A phenylalanine on one helix of the target, a HEAT repeat domain-containing protein from Geobacteraceae, presents its ring to a nanobody binder. Around it lie other aromatic, aliphatic and charged side chains, mostly on helices. All structures and binding effects described here are computed predictions rather than measurements.

Target sequence: MLREAKAAKLIEWFCKAAIRHAEAMENLQEEVSAAQVEDLDRFYAAVLREGALDLFLTLLDNEDVRVAGMAAVYAIREEPDRCREVLMRLSTTLPGLTGFRAQAALERWDSGDWNK

Starting nanobody: EVQLVESGGGVVQPGGSLRLSCAASGFTFSGYILYWYRQAAGIERELIAAITTGGVPYYVDSVKGRFTISRDNSENTMYLQMNSLRAEDTGLYYCARTRPGASPRQVYLLGVDSWGQGTLVTVSS

The predicted pose of the binder on its target:
């Protein structure tokens, strides 16, 4: 119960950071976007440390594509098939930077060995 | 020193064509995702086209079918072929590159880190 409440907060913070990162990129605010990357990295590491990956993966179905795409690139090493499928969907259905970034990330995943 | 230099802008009539170039130096060109942005007067810069390191292009709907992005890694140059130009295509056109990434996450997270000076395209009758 306490662990579930902590996991829920980490996931909420991850979602907020993902949205702020997308807004900063749209507004070409490099310093703001870099700060969100630090937060995203920290929150995801904490999700893994708390054993909350299953709860985190519910973000892959989030209605906000900025959240779903970010969750996919963070979890792709842990759940490659699901995350790859999300990135494929975003790259084929979305205009703008979110769809392009999903295509670029998918291309990078498919072109290299990421089990290292 | 990273440099991106746009050229090829000018004044054209509606329905006309222009080819923009972005000459790059100071970095390993083939390793970067590249972008074309435009900025009309009083409006924020907007993405219009992009191209991955593997050469996969992307276009926003307003230019899809009229503009073609390409890259020539042997000449360190990116191009934008603009056909069927319209008055709303008037603006300052910038090329840009993303930061390099080693992982799918880093590729997804990276913003634009270098810009050219821009080349002006004016579409008027």
């Amino acid at each position: 119960m306490l662990r579930e409440a902590k996991a829920a907060k980490l996931i909420e913070w991850f979602c907020k950071a993902a949205i702020r990162h997308a807004e900063a990129m749209e507004n070409l605010q490099e310093e703001v976007s870099a700060a969100q990357v630090e937060d995203l990295d920290r929150f995801y590491a904490a999700v893994l440390r708390e054993g909350a990956l299953d709860l985190f993966l519910t973000l892959l179905d989030n209605e906000d594509v900025r959240v779903a795409g970010m969750a996919a690139v963070y979890a792709i090493r842990e759940e490659p098939d699901r995350c790859r499928e999300v990135l494929m969907r975003l790259s084929t259905t979305l205009p703008g930077l979110t769809g392009f970034r999903a295509q670029a990330a998918l291309e990078r995943w498919d072109s290299g060995d990421w089990n290292k | 020193e990273v440099q991106l230099v746009e050229s090829g802008g000018g004044v054209v009539q509606p329905g006309g064509s222009l080819r923009l170039s972005c000459a790059a130096s100071g970095f390993t060109f083939s390793g970067y995702i590249l972008y074309w942005y435009r900025q009309a007067a009083g409006i924020e810069r907007e993405l219009i086209a992009a191209i991955t390191t593997g050469g996969v292009p992307y276009y926003v709907d307003s230019v899809k079918g009229r503009f073609t992005i390409s890259r020539d890694n042997s000449e360190n140059t990116m191009y934008l072929q603009m056909n069927s130009l319209r008055a709303e295509d008037t603006g300052l056109y910038y090329c840009a590159r993303t930061r390099p990434g080693a992982s799918p996450r880093q590729v997804y997270l990276l913003g634009v880190d270098s810009w050219g000076q821009g080349t002006l395209v004016t579409v008027s009758s």

Residues are numbered sequentially along each chain, without an antibody numbering scheme. Each mutant is made from and compared with the reference, the best design so far, which is initially the starting nanobody.

## Mutant 1: position 108

Isoleucine goes in place of Tyr108 in the binder's CDR3 loop. The tyrosine packs against target Gly69, Met70, Val73, Arg101, Ala102 and Ala105, with a backbone hydrogen bond to Arg101. No effect on affinity is expected, and the reference stands.

Isoleucine instead meets target Ala105, Arg108 and Trp114, while binder Ala102 loses its backbone hydrogen bond to target Arg108. The new packing may offset the losses, though the contacts do not fully explain the tie.

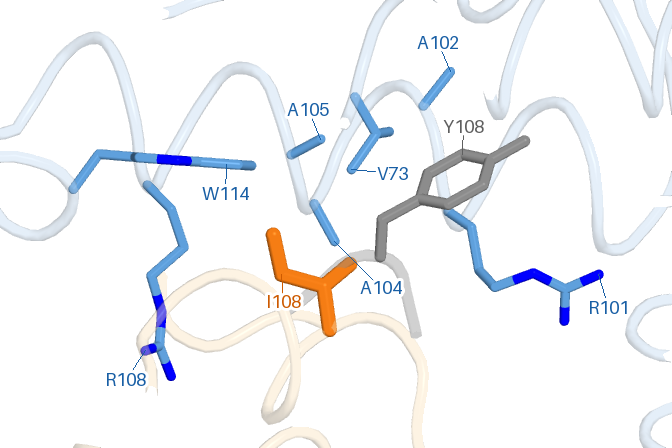
Isoleucine (orange) in place of Tyr108 (gray), with target residues in blue, including Val73, Arg101, Ala105, Arg108 and Trp114. Only one of the repeated predictions is pictured each time, with dashes for its possible hydrogen bonds; only those that persist from model to model count as bonds in the text.

## Mutant 2: position 51

This mutant has valine in place of Ile51, a CDR2 residue that only grazes target Phe100. With valine in the binder, predicted affinity holds, and the mutation is not kept. Valine's contact is just as marginal, so the missing carbon probably matters little.

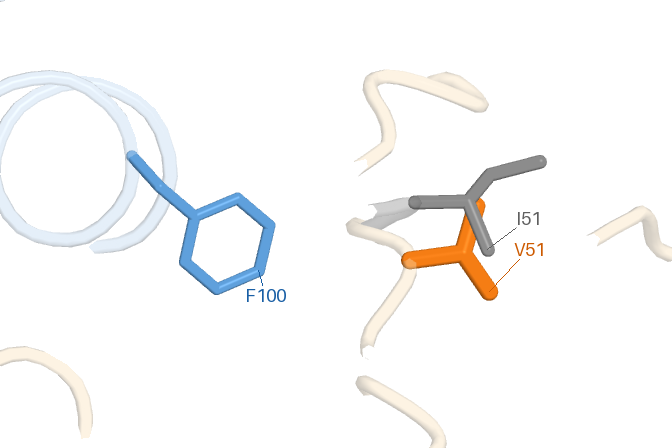
Valine in place of Ile51, beside target Phe100.

## Mutant 3: position 54

Leucine goes in place of Gly54 in CDR2, where glycine scarcely reaches target Glu107. The modeled complex suggests that this tightens binding, and the mutant becomes the reference.

Leucine packs against target Glu107, and binder framework residue Glu46 gains contact with target Leu28. The benefit plausibly comes from covering the glutamate's nonpolar stem, which glycine has no side chain to do.

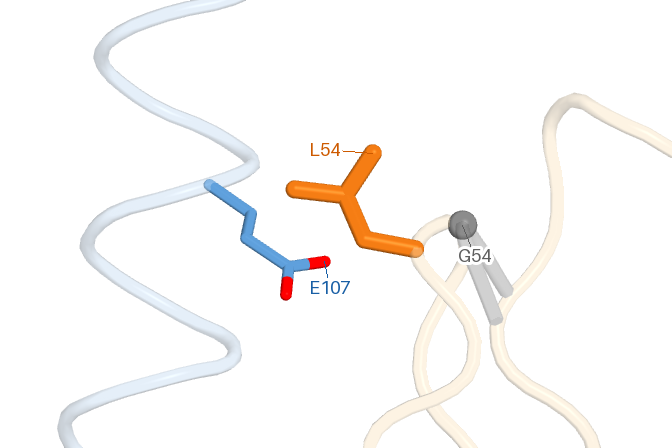
Leucine in place of Gly54, beside target Glu107.

## Mutant 4: position 105

Phenylalanine stands in place of Arg105 in CDR3. The arginine forms a salt bridge with target Asp41, rests against target Tyr74 and hydrogen bonds to that tyrosine's backbone. This variant is predicted to be a weaker binder than the reference and is set aside.

The ring contacts target Val73 and Tyr74 but makes neither polar interaction. A broad, rigid ring may fit too poorly here to make up for their loss.

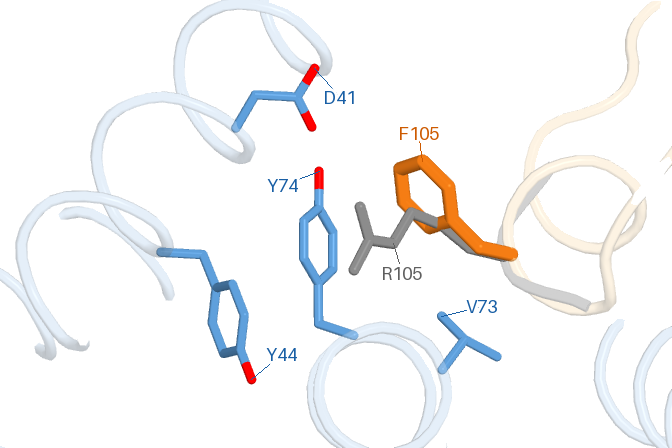
Phenylalanine in place of Arg105, with target Asp41, Tyr44, Val73 and Tyr74.

## Mutant 5: position 107

Isoleucine in place of Val107 enlarges a CDR3 side chain lying against target Ala104 and Arg108. In the prediction it neither helps nor hurts binding, so valine stays. Isoleucine touches the same residues, suggesting that its extra carbon finds little more to cover.

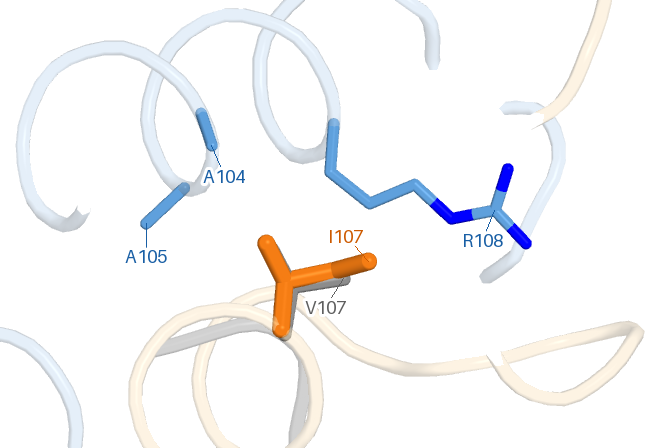
Isoleucine in place of Val107, with target Ala104, Ala105 and Arg108.

## Mutant 6: position 52

Asparagine goes in place of Thr52, a CDR2 residue that nestles against target Phe100, Ala104 and Glu107 and hydrogen bonds to the glutamate. Its computed affinity comes out behind the reference, and threonine is retained.

Asparagine only brushes target Phe100, Gln103 and Glu107, and binder Thr53 loses its backbone hydrogen bond to that glutamate. Threonine probably suits this mixed surface because it offers both a methyl group and a hydroxyl.

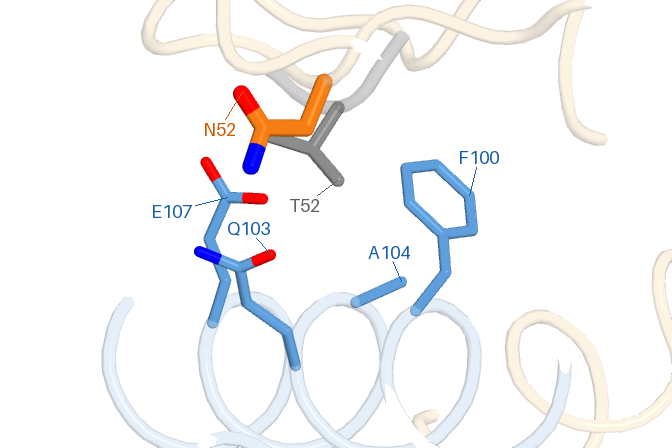
Asparagine in place of Thr52, with target Phe100, Gln103, Ala104 and Glu107.

## Mutant 7: position 108

Leucine in place of Tyr108 removes the CDR3 ring lodged between the target's Gly69 to Val73 and Arg101 to Ala105 stretches. The expected effect on affinity is detrimental, and tyrosine stays.

Leucine keeps the backbone hydrogen bond to target Arg101 but packs only against target Met70 and Val73. It seems to fill this space less completely, and gains elsewhere, including a salt bridge from binder Arg99 to target Glu30, apparently fail to compensate.

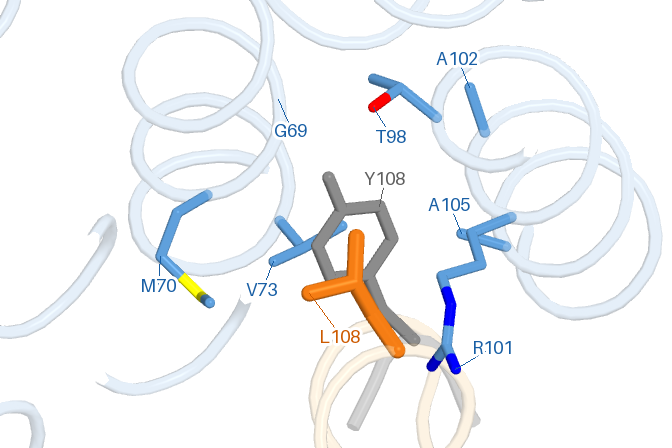
Leucine in place of Tyr108, with target Gly69, Met70, Val73, Arg101 and Ala105.

## Mutant 8: position 53

This mutant carries asparagine in place of Thr53, a CDR2 residue making backbone and side-chain hydrogen bonds to target Glu107. When asparagine enters the binder, modeled affinity holds, leaving the reference unchanged. Only the backbone bond survives, which suggests that the threonine hydroxyl is dispensable.

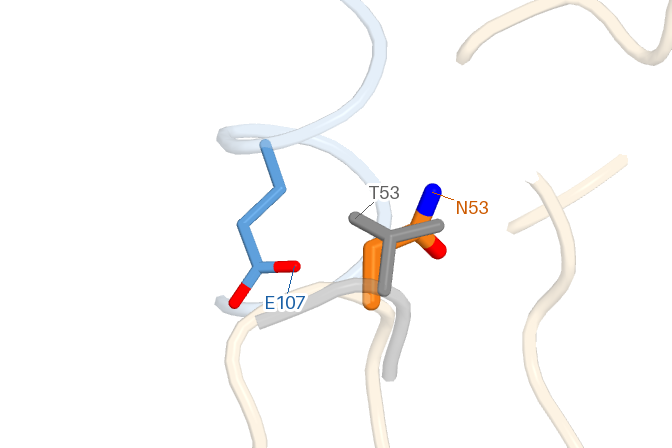
Asparagine in place of Thr53, beside target Glu107.

## Mutant 9: position 50

Leucine goes in place of Ala50, whose methyl group in CDR2 sits against target Phe100. The modeled complex indicates much looser binding than the reference, and the mutation is dropped.

Leucine still touches target Phe100, but binder Ile33 and Thr52 lose their packing against target Ala104, and Thr52 also against target Glu107. The larger side chain likely props its neighbors away from the helix.

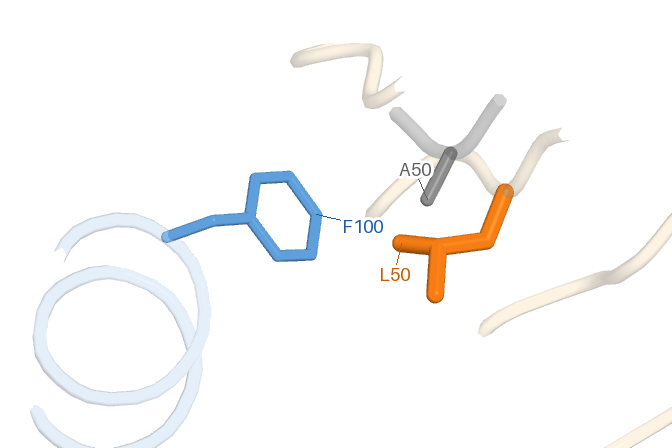
Leucine in place of Ala50, beside target Phe100.

## Mutant 10: position 103

Glutamate in place of Ser103 adds a charge where CDR3 meets target Trp114. The variant is predicted to be an equivalent binder and is not carried forward.

Glutamate keeps that contact and forms a salt bridge with target Arg77. However, binder Arg105 loses its hydrogen bond to target Tyr74, and binder Glu44 approaches the like-charged target Glu30. These changes may cancel out.

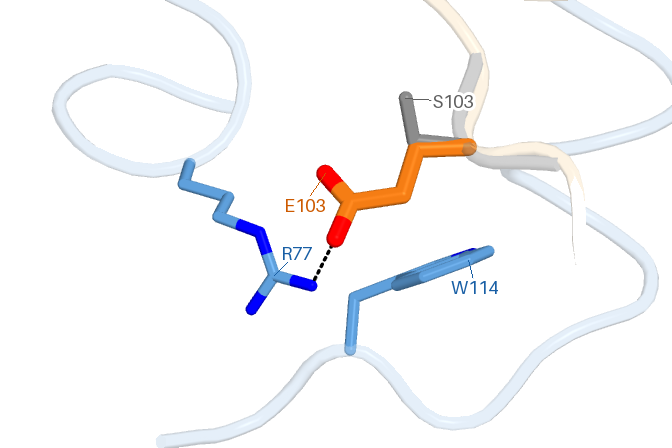
Glutamate in place of Ser103, with target Arg77 and Trp114.

## Mutant 11: position 108

Histidine goes in place of Tyr108, the CDR3 residue spanning the target helices that bear Met70 and Arg101. In the prediction it hurts binding severely, and the reference stands.

Histidine lies against target Arg108 and Trp114, keeping none of the tyrosine's contacts, and binder Leu110 loses touch with target Met25. The smaller, more polar ring is probably a poor match for the largely nonpolar pocket between the helices.

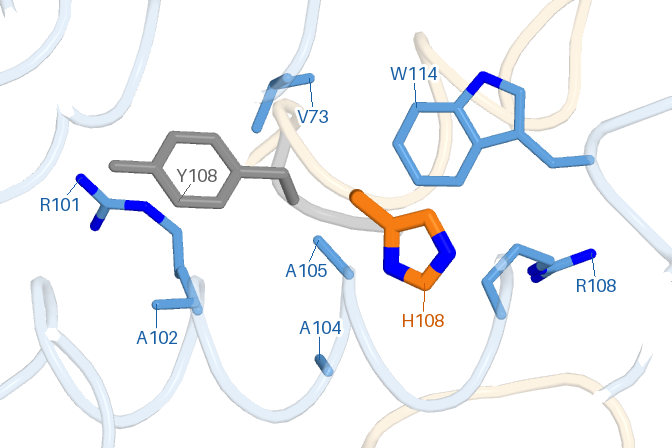
Histidine in place of Tyr108, with target Val73, Arg101, Arg108 and Trp114.

## Mutant 12: position 105

Isoleucine stands in place of Arg105, the CDR3 residue that pairs with target Asp41 and bonds to the backbone of target Tyr74. Predicted affinity comes out even with the reference, which keeps its arginine.

Isoleucine contacts target Val73 and Tyr74, as phenylalanine does, so the salt bridge appears replaceable. The contacts do not explain why those mutants differ, although a compact side chain may fit more easily.

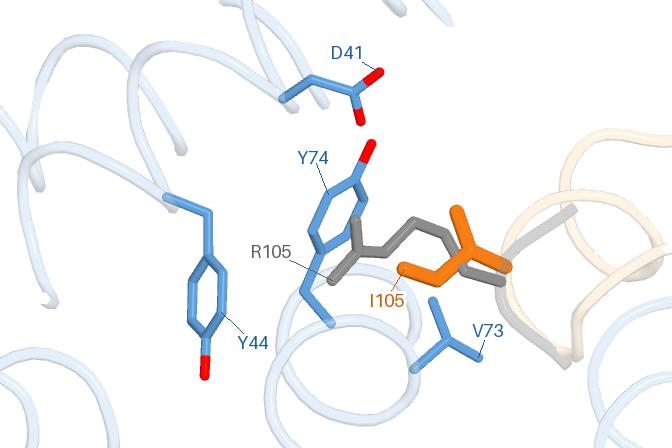
Isoleucine in place of Arg105, with target Asp41, Tyr44, Val73 and Tyr74.

## Mutant 13: position 58

Serine goes in place of Tyr58, whose ring in CDR2 covers target Gly96, Leu97 and Phe100. The computed effect on affinity is unfavorable, so tyrosine is retained.

Serine reaches only target Phe100, and binder Thr53 loses its hydrogen bonds to target Glu107. A short polar side chain presumably cannot replace the ring's broad face.

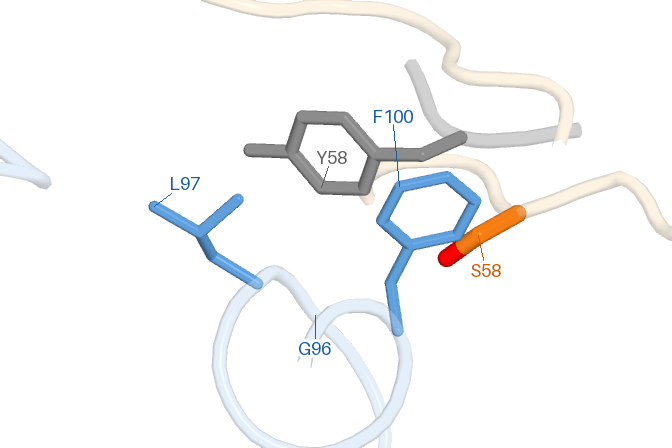
Serine in place of Tyr58, with target Gly96, Leu97 and Phe100.

## Mutant 14: position 108

Glutamine in place of Tyr108 changes the CDR3 residue seated among target Gly69, Met70, Val73, Arg101, Ala102 and Ala105. With this mutation in the binder, predicted affinity falls, and it is not kept.

Glutamine touches target Val73 and hydrogen bonds to target Arg101. That bond seems insufficient to repay the lost aromatic packing.

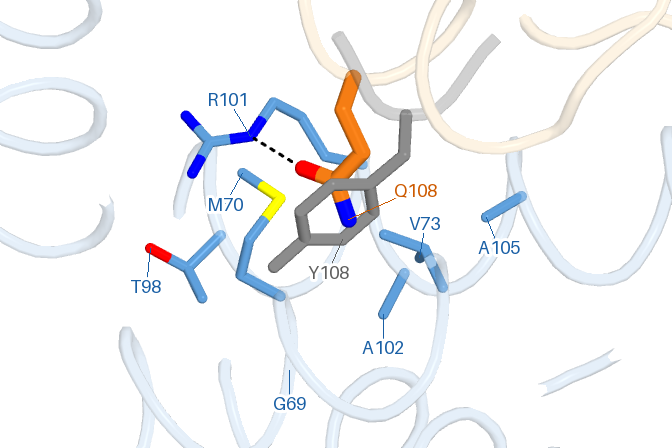
Glutamine in place of Tyr108, with target Met70, Val73, Arg101 and Ala105.

## Mutant 15: position 108

Glutamate goes in place of Tyr108, whose ring lies between target Met70 and Val73 on one side and Arg101 and Ala105 on the other. The modeled complex points to far looser binding, and the reference is unchanged.

Glutamate forms a salt bridge with target Arg108 instead, while binder Leu110 loses contact with target Met25 and Leu97. The cost of burying a charge likely keeps glutamate out of the pocket.

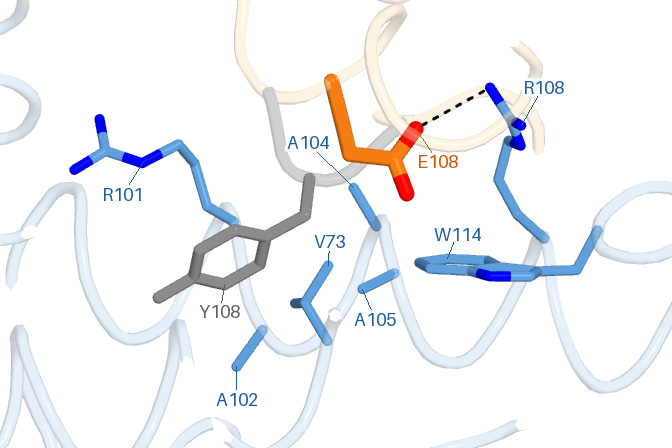
Glutamate in place of Tyr108, with target Val73, Arg101, Ala105 and Arg108.

## Mutant 16: position 58

This mutant has histidine in place of Tyr58, the CDR2 residue over target Gly96, Leu97 and Phe100. It is expected to bind about as well as the reference and is not adopted.

In a shifted pose, histidine meets target Gly99, Phe100 and Gln103 and hydrogen bonds to the backbone of target Ser91. A flat ring with a new polar contact may be an adequate substitute.

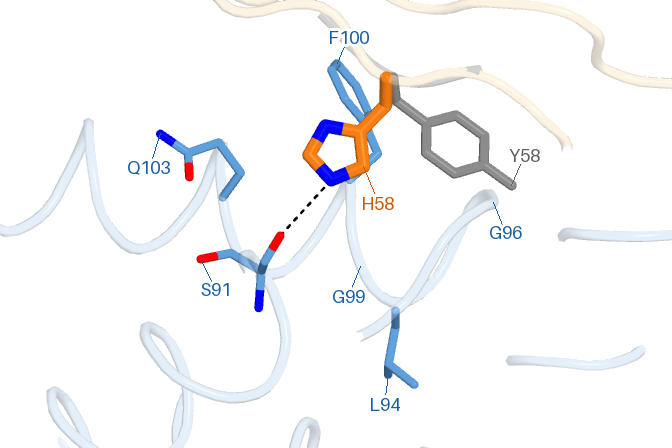
Histidine in place of Tyr58, with the old binder laid onto the new pose, near target Ser91, Gly99, Phe100 and Gln103.

## Mutant 17: position 109

Phenylalanine goes in place of Leu109, a CDR3 residue touching target His21, Val37 and Met70. In the prediction it helps binding, and this mutant becomes the reference.

Phenylalanine keeps those contacts and adds target Tyr74, while binder Leu110 gains target Phe100. The larger ring probably fills this hydrophobic, partly aromatic patch more completely.

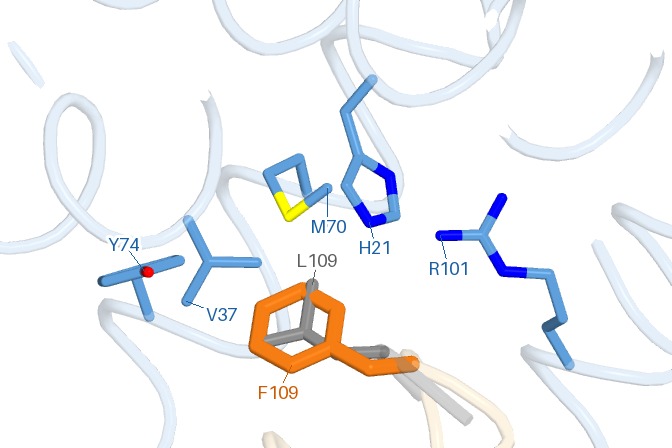
Phenylalanine in place of Leu109, with target His21, Val37, Met70 and Tyr74.

## Mutant 18: position 58

Isoleucine stands in place of Tyr58, which in CDR2 still rests on target Gly96, Leu97 and Phe100. Computed affinity comes out far behind the reference, so tyrosine stays.

Isoleucine retains only target Phe100, and binder Thr53 loses its backbone hydrogen bond to target Glu107. Together with serine and histidine, this suggests that a flat ring matters more here than hydrophobicity alone.

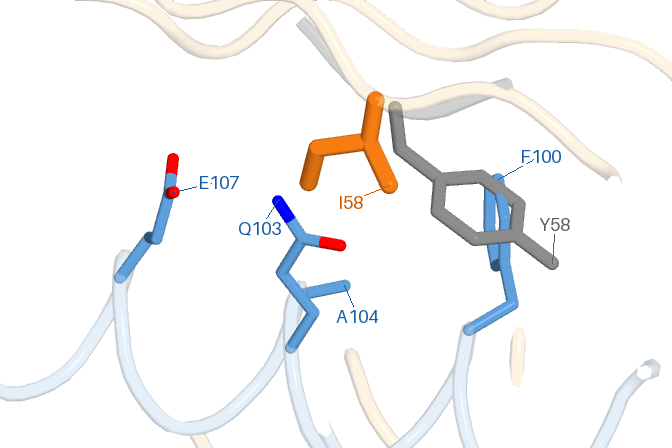
Isoleucine in place of Tyr58, with the old binder laid onto the new pose, near target Phe100, Gln103, Ala104 and Glu107.

## The best design and what the predictions favor

The best design is mutant 17, with leucine in place of Gly54 and phenylalanine in place of Leu109. It is predicted to bind far better than the starting nanobody, and its interface is modeled with confidence.

Final sequence: EVQLVESGGGVVQPGGSLRLSCAASGFTFSGYILYWYRQAAGIERELIAAITTLGVPYYVDSVKGRFTISRDNSENTMYLQMNSLRAEDTGLYYCARTRPGASPRQVYFLGVDSWGQGTLVTVSS

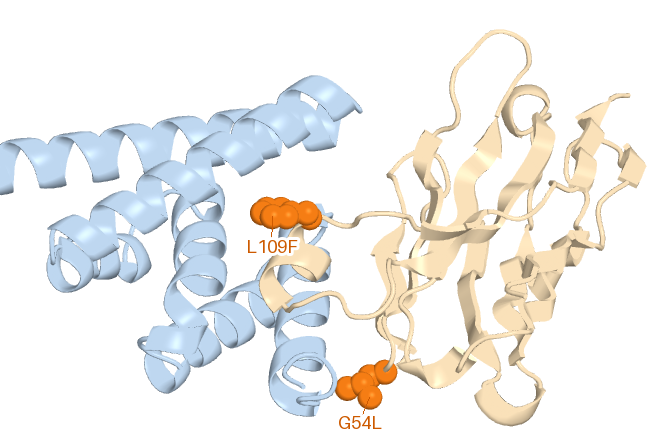
The whole final complex, with the target pale blue, the binder pale orange and the changed side chains, Leu54 and Phe109, as orange spheres.

In CDR3, the predictions favor aromatic side chains at binder positions 108 and 109: tyrosine between the helices bearing target Met70 and Arg101, and phenylalanine against target His21, Val37, Met70 and Tyr74. At position 108 they disfavor leucine, glutamine and especially histidine and glutamate; only isoleucine, tried in the starting nanobody, holds level. Binder position 105 accepts arginine or isoleucine but fares worse with phenylalanine.

In CDR2, along the target surface from Gly96 to Glu107, they favor a small alanine at binder position 50, threonine at 52, leucine at 54 and a flat ring at 58. Bulk at 50, asparagine at 52, and serine or isoleucine at 58 are best avoided. Overall, the predictions reward added nonpolar packing where there is room for it, while new salt bridges bring no net gain in these mutants.